Scientist: The target is a bacterial protein with an EfeO-type cupredoxin-like domain: MICIRLPARHMAAILTAFTLTTATCPPLRAADAPMVKIENFAFTPRELTVKPGTTVIFRNDDDIPHLVVANDSSFRSKALDTGDTYEFTFTKAGDFAYFCGLHPHMQGKITVAP

The starting design is a 94-residue minibinder: GYRRFLRRQRRRIRKAYDYIIRDMEEHPDELPPEENLEEMFKAMNRRAYKDIKKEFGGDPELVEMLYEELSRFNLREYRRLRRRHRRLLRRLRQ

Modelled complex:
Amino acid sequence: MICIRLPARHMAAILTAFTLTTATCPPLRAADAPMVKIENFAFTPRELTVKPGTTVIFRNDDDIPHLVVANDSSFRSKALDTGDTYEFTFTKAGDFAYFCGLHPHMQGKITVAP
Amino acid sequence: GYRRFLRRQRRRIRKAYDYIIRDMEEHPDELPPEENLEEMFKAMNRRAYKDIKKEFGGDPELVEMLYEELSRFNLREYRRLRRRHRRLLRRLRQ
């Protein structure tokens, strides 16, 4: 989410201190972190594009265990039971294909684009 | 009762192993590594214990009995999976 700039100079007549609080873009909260849902033997969305530095949350919504395993070995979760999450922060630009280590035809991709 | 609980848990466990077996047989060139299968087996036991404690935690003797039943069932299903996995691995090496 891109922070919307507010014209802080129009508020200087009221309180300069307000520019310190209103000039700060609200940080992207963890609730804004993109999520890949694991359900019905699929990763949803199957392809997700994020910026460098983004933390992606994988959540298992199936009633059986799944894993998240990068093709290049850069990340691997433990077995995820129903409701469990795995988080990974993507710092390098590139394409990161991954799959379920128990069901290798369950596949997804994270694209990290500057 | 606990008998209905056991039937639900056994169905869940059987379903998990049946999906992997079917996937391996349909795609025998892409088998899960043994360590992933072992990790699943352990996860299924942990989940069974958690579910037992949630529903029957006030009765320790029942908890022990139910866990013994479900862990034994999980082991039987895991052994079935491992036999199929070994058979398919031998085919790939030929």

Where do they meet?

Colleague: Two binder helices and their connecting loop face a site made mostly of target loops. It includes hydrophobic Phe41, Ile64, Pro65 and Leu102, charged Asp63, Arg76, Lys78 and Asp81, and the histidines His103 and His105. All the structures are computer models, and every binding outcome is a prediction drawn from them.

Scientist: What is the verdict on changing the binder's Phe41 to Tyr?

Colleague: Predicted to be neutral. Neither ring makes steady contact with the target from this spot on the second helix. The starting design remains the parent sequence.

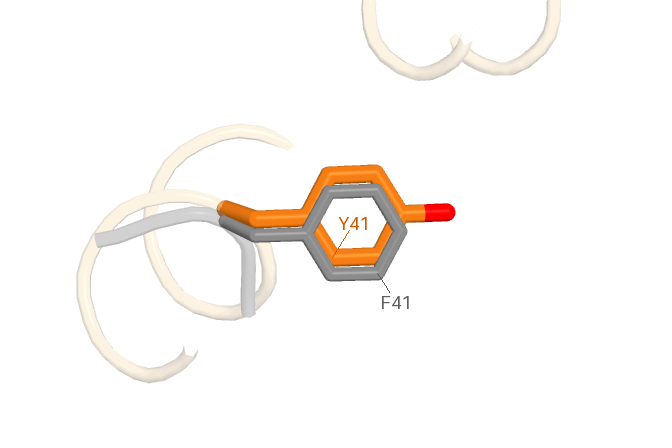
Binder Phe41 to Tyr, with the old side chain gray and the new one orange; target residues, blue in close-ups, are too distant to appear. Dashes in these pictures mark polar contacts in a single prediction; the discussion ignores those that don't recur across predictions.

Scientist: What do Ile20 to Val and Met40 to Leu do together?

Colleague: They enhance predicted binding, and both enter the parent sequence. On the first helix, Val20 keeps isoleucine's contacts with the target's Leu102 and His103. On the second, Leu40 touches the target's Leu102, as methionine does, and adds Pro65, although binder Glu39 loses its salt bridge to target Arg76. Branched leucine may fit that hydrophobic patch better, but neither change can be credited alone.

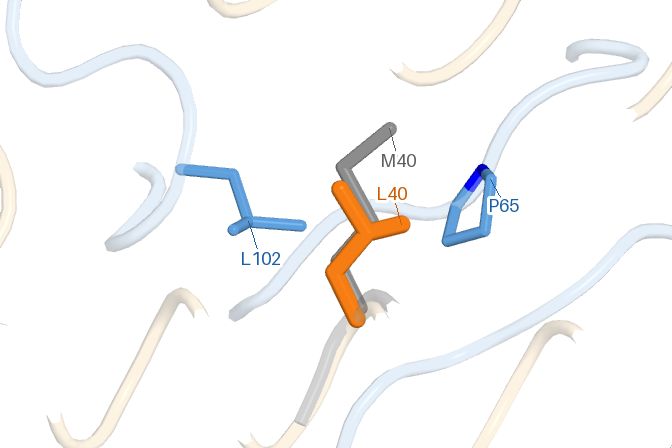
Met40 to Leu, beside target Pro65 and Leu102.

Scientist: Is Glu39 to Arg likely to improve, impair or maintain binding?

Colleague: Likely to impair it severely, so we keep glutamate. From the second helix, Glu39 lies against the target's Lys78 and hydrogen-bonds to its Ala79 backbone. With arginine, no reliable bound arrangement emerges. A positive charge is probably unwelcome near the target's Arg76 and Lys78.

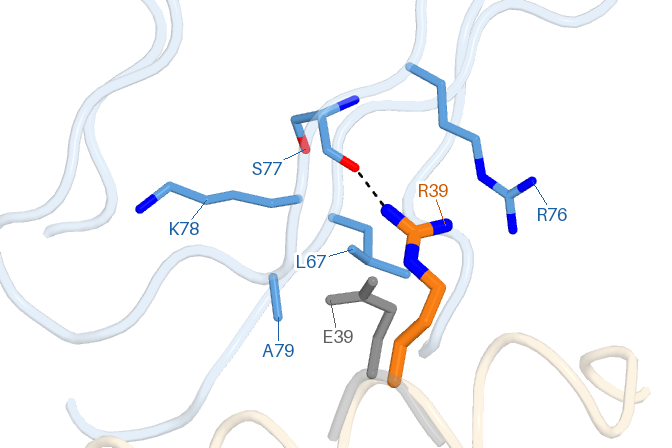
Glu39 to Arg, with target Arg76, Lys78 and Ala79.

Scientist: Your verdict on Asp23 to Ser?

Colleague: Beneficial in the prediction, and it joins the parent sequence. Both side chains touch the target's His103 from the first helix. Serine adds a hydrogen bond to target His105, while binder His27 loses its own. A small, uncharged group may sit more easily against these rings.

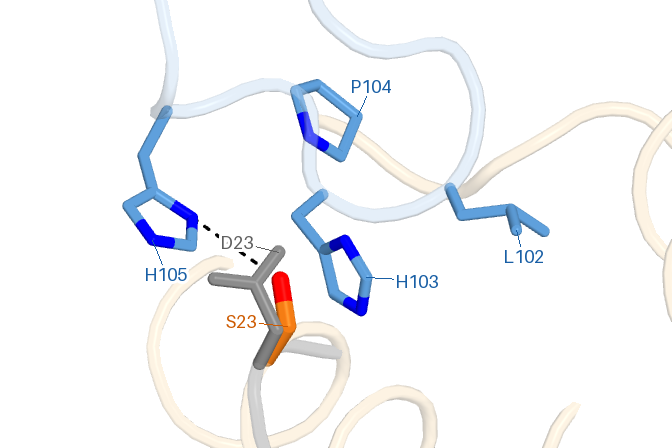
Asp23 to Ser, near target His103 and His105.

Scientist: How do Glu39 to Lys and Arg47 to His affect binding?

Colleague: They greatly weaken predicted binding and are dropped. The parent sequence has Glu39's backbone hydrogen bond and, farther along that helix, a salt bridge from Arg47 to target Asp81. The new design cannot be placed with confidence. Another charge reversal at 39 is a plausible cause, but His47 may contribute.

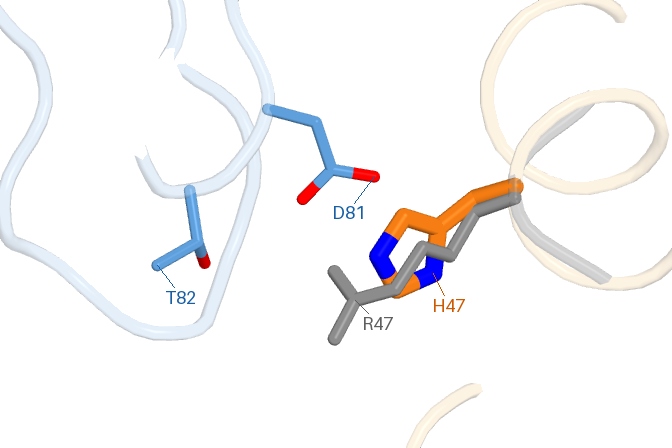
Arg47 to His, overlaid on the parent sequence's pose beside target Asp81 and Thr82.

Scientist: What would you estimate for Tyr2 to Ala?

Colleague: It likely maintains binding. Neither residue engages the target from the start of the first helix. Tyrosine stays.

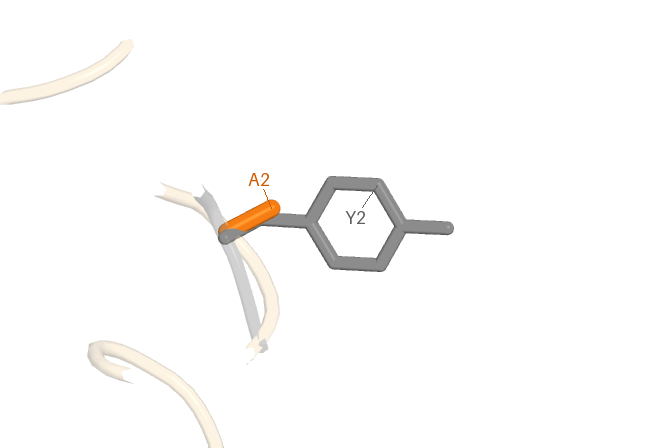
Tyr2 to Ala, with no target residue close enough to show.

Scientist: And the verdict on Tyr19 to His?

Colleague: Neutral, as modelled. Both rings rest on the target's Phe41 and Ile64 from the first helix, so the smaller one seems sufficient. We keep tyrosine.

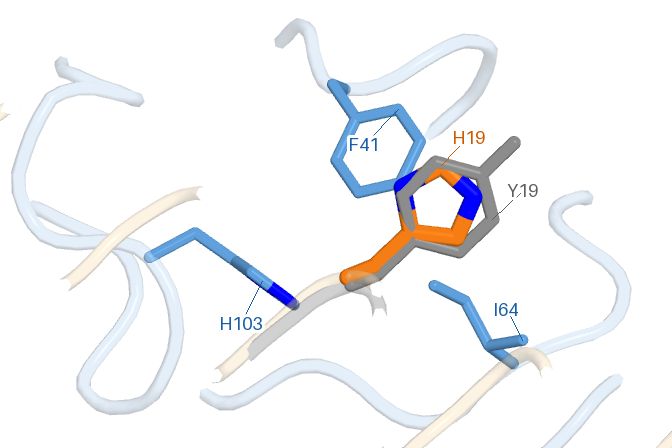
Tyr19 to His, with target Phe41, Ile64 and His103.

Scientist: Explain what Lys50 to Arg does.

Colleague: It leaves predicted binding about the same. Lysine, on the second helix, has no lasting target contact, and arginine only grazes the target's Thr82 and Asp84. It isn't carried forward.

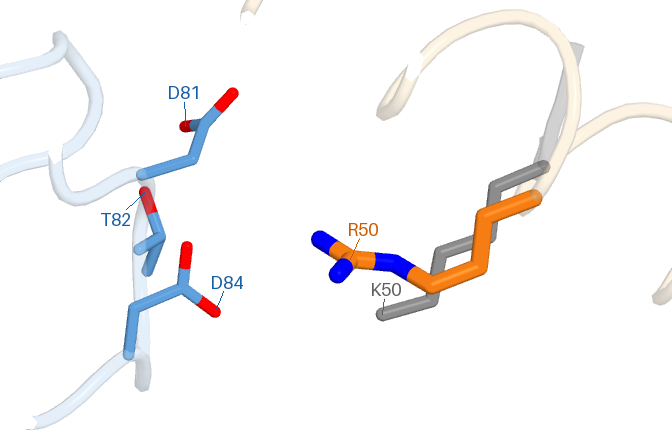
Lys50 to Arg, near target Asp81, Thr82 and Asp84.

Scientist: What do you expect from Arg47 to Trp?

Colleague: It likely improves binding, and the parent sequence takes it. The salt bridge to target Asp81 gives way to a ring spread across the target's Pro65, Ala79, Leu80 and Asp81. Binder Arg12 now pairs with Asp81, while binder Val20 loses its contacts. Covering that partly hydrophobic surface, with the acid still partnered, may explain the gain.

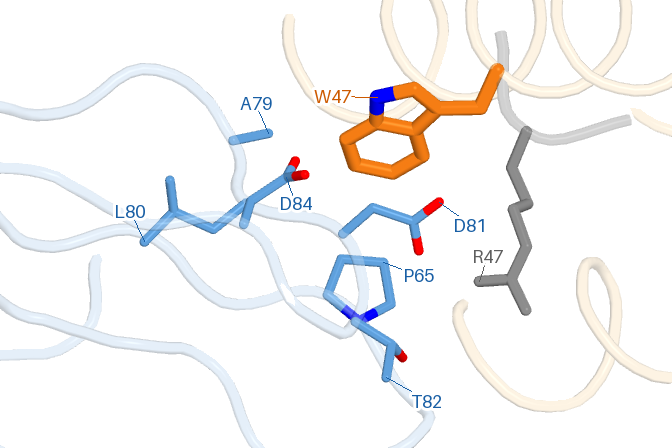
Arg47 to Trp, with target Pro65, Ala79, Leu80 and Asp81.

Scientist: What is the verdict on Ser23 to Asp in this background?

Colleague: Predicted to be detrimental, so serine stays. Aspartate also touches the target's His103 and hydrogen-bonds to His105, so the contacts don't explain the loss. Partly burying a charge may be the cost.

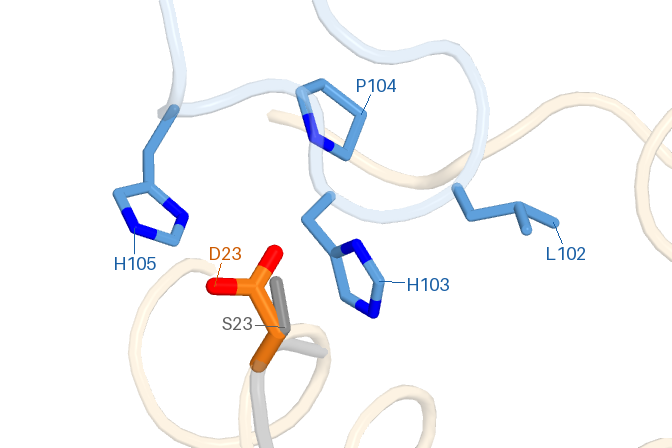
Ser23 to Asp, beside target His103 and His105.

Scientist: What does Trp47 to Glu do?

Colleague: It sharply impairs predicted binding, and we keep tryptophan. The contacts with target Pro65, Ala79 and Leu80 disappear, and a negative charge lands near target Asp81 and Asp84. Lost packing and repulsion probably both matter.

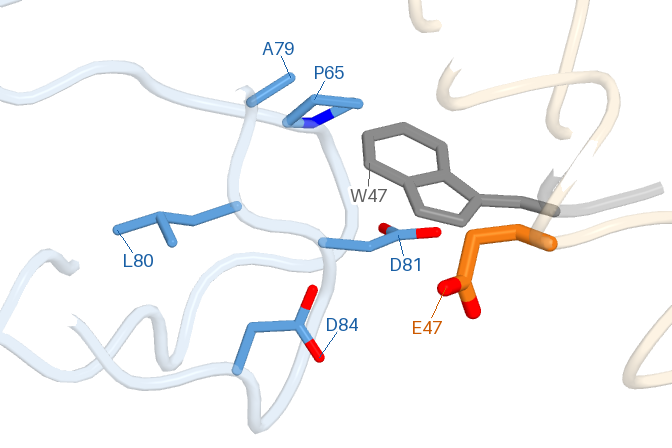
Trp47 to Glu, with target Pro65, Ala79, Leu80, Asp81 and Asp84.

Scientist: Your estimate for Glu39 to Asn with Leu40 to Ile?

Colleague: They likely impair binding badly, and neither is kept. In the parent sequence, Glu39 again pairs with target Arg76 and bonds to the Ala79 backbone, while Leu40 lies on target Pro65 and Leu102. The new design has no dependable pose. Asparagine lacks glutamate's charge and reach, and isoleucine branches differently from leucine, so either could be responsible.

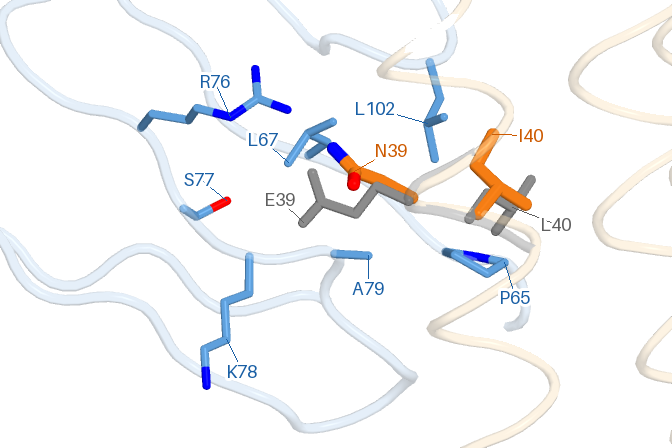
Glu39 to Asn and Leu40 to Ile, overlaid on the parent sequence's pose near target Pro65, Arg76, Ala79 and Leu102.

Scientist: The verdict on His27 to Thr with Leu31 to Gln?

Colleague: Detrimental in the model, so both are dropped. In the binder's loop, His27 leans on target His105, which threonine scarcely reaches. Either residue at 31 only brushes target Pro104. The lost ring contact may matter, though the changes aren't separated.

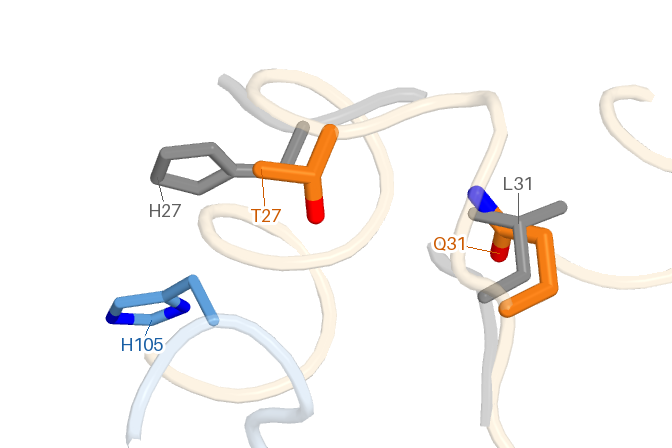
His27 to Thr and Leu31 to Gln, with target His105.

Scientist: How does Glu30 to Leu affect binding?

Colleague: Predicted binding is essentially unchanged. Glutamate in this loop skims the target's Pro104, His105 and Gln107. Leucine sits more firmly on the first two, without evident benefit, so glutamate stays.

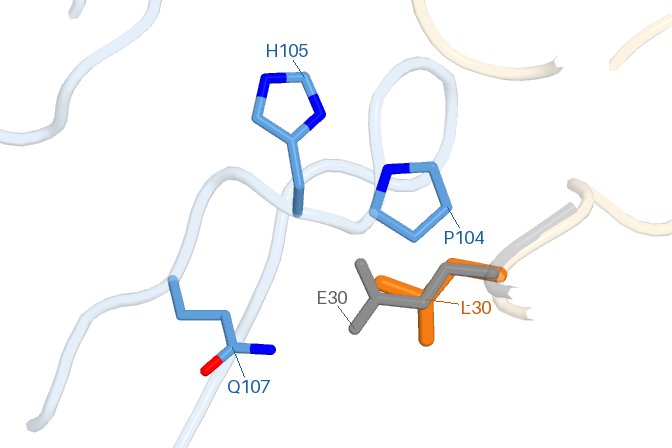
Glu30 to Leu, near target Pro104, His105 and Gln107.

Scientist: What would you estimate for Ser23 to Glu with Trp47 to Arg?

Colleague: They likely impair binding, and the parent sequence stands. Glu23 hydrogen-bonds to both the side chain and backbone of target His105. Arg47 recovers its salt bridge to target Asp81 but gives up tryptophan's broad contact, and binder Glu39 loses its bridge to target Arg76. The result fits the earlier preferences at both positions, without showing which matters more.

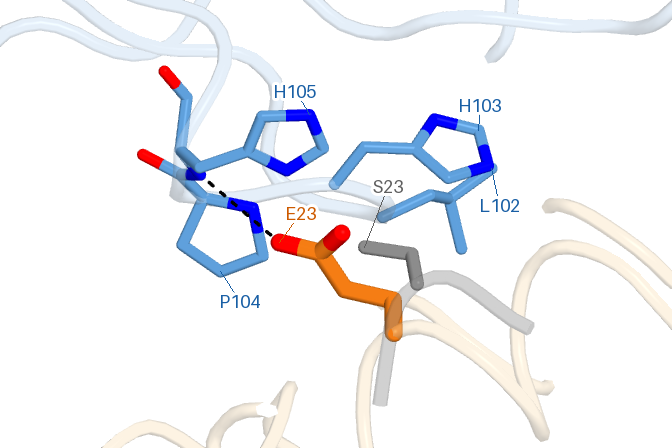
Ser23 to Glu, with target His103, Pro104 and His105.

Scientist: Your verdict on Tyr19 to Met?

Colleague: Predicted to be neutral. Methionine covers the target's Phe41 and Ile64 as tyrosine does, suggesting that a ring is optional. Tyrosine stays.

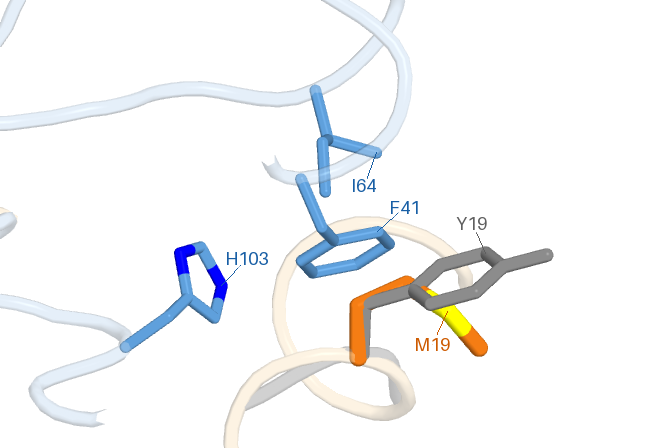
Tyr19 to Met, with target Phe41, Ile64 and His103.

Scientist: Which design is best overall?

Colleague: The one combining Ile20 to Val, Asp23 to Ser, Met40 to Leu and Arg47 to Trp. It has a confidently modelled interface and is predicted to bind far better than the start: GYRRFLRRQRRRIRKAYDYVIRSMEEHPDELPPEENLEELFKAMNRWAYKDIKKEFGGDPELVEMLYEELSRFNLREYRRLRRRHRRLLRRLRQ

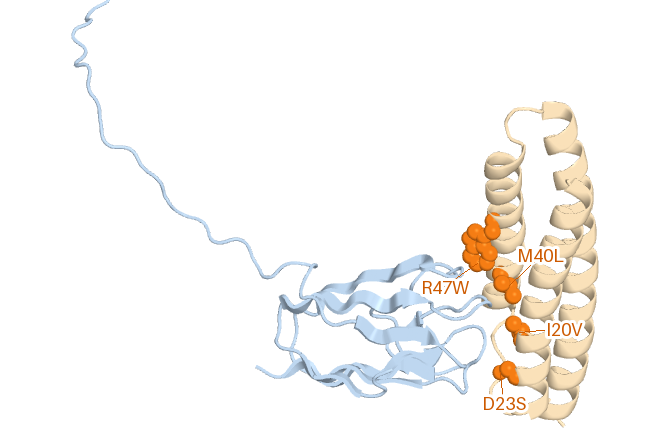
The final complex, with the target pale blue, the binder pale orange and the changed side chains as orange spheres.

Scientist: So what does this target want from a binder?

Colleague: The predictions favor hydrophobic coverage around the target's Pro65, from a broad ring at binder position 47 and a side chain like leucine at 40. They favor glutamate at 39, facing target Arg76 and the Ala79 backbone. Beside the target's histidines, they prefer small, uncharged serine at 23, and possibly a ring at 27.

Binder Asn36 hydrogen-bonds to target Arg76 and Gly101, and binder Arg12 and Lys15 pair with target Asp81 and Asp63, though no design varies these three. Position 19 accepts tyrosine, histidine or methionine, and the changes at binder positions 2, 30, 41 and 50 make little difference.

The predictions argue against a positive charge at 39 and an acid at 23 or 47. An extra hydrogen bond or salt bridge is not enough on its own to make a better design.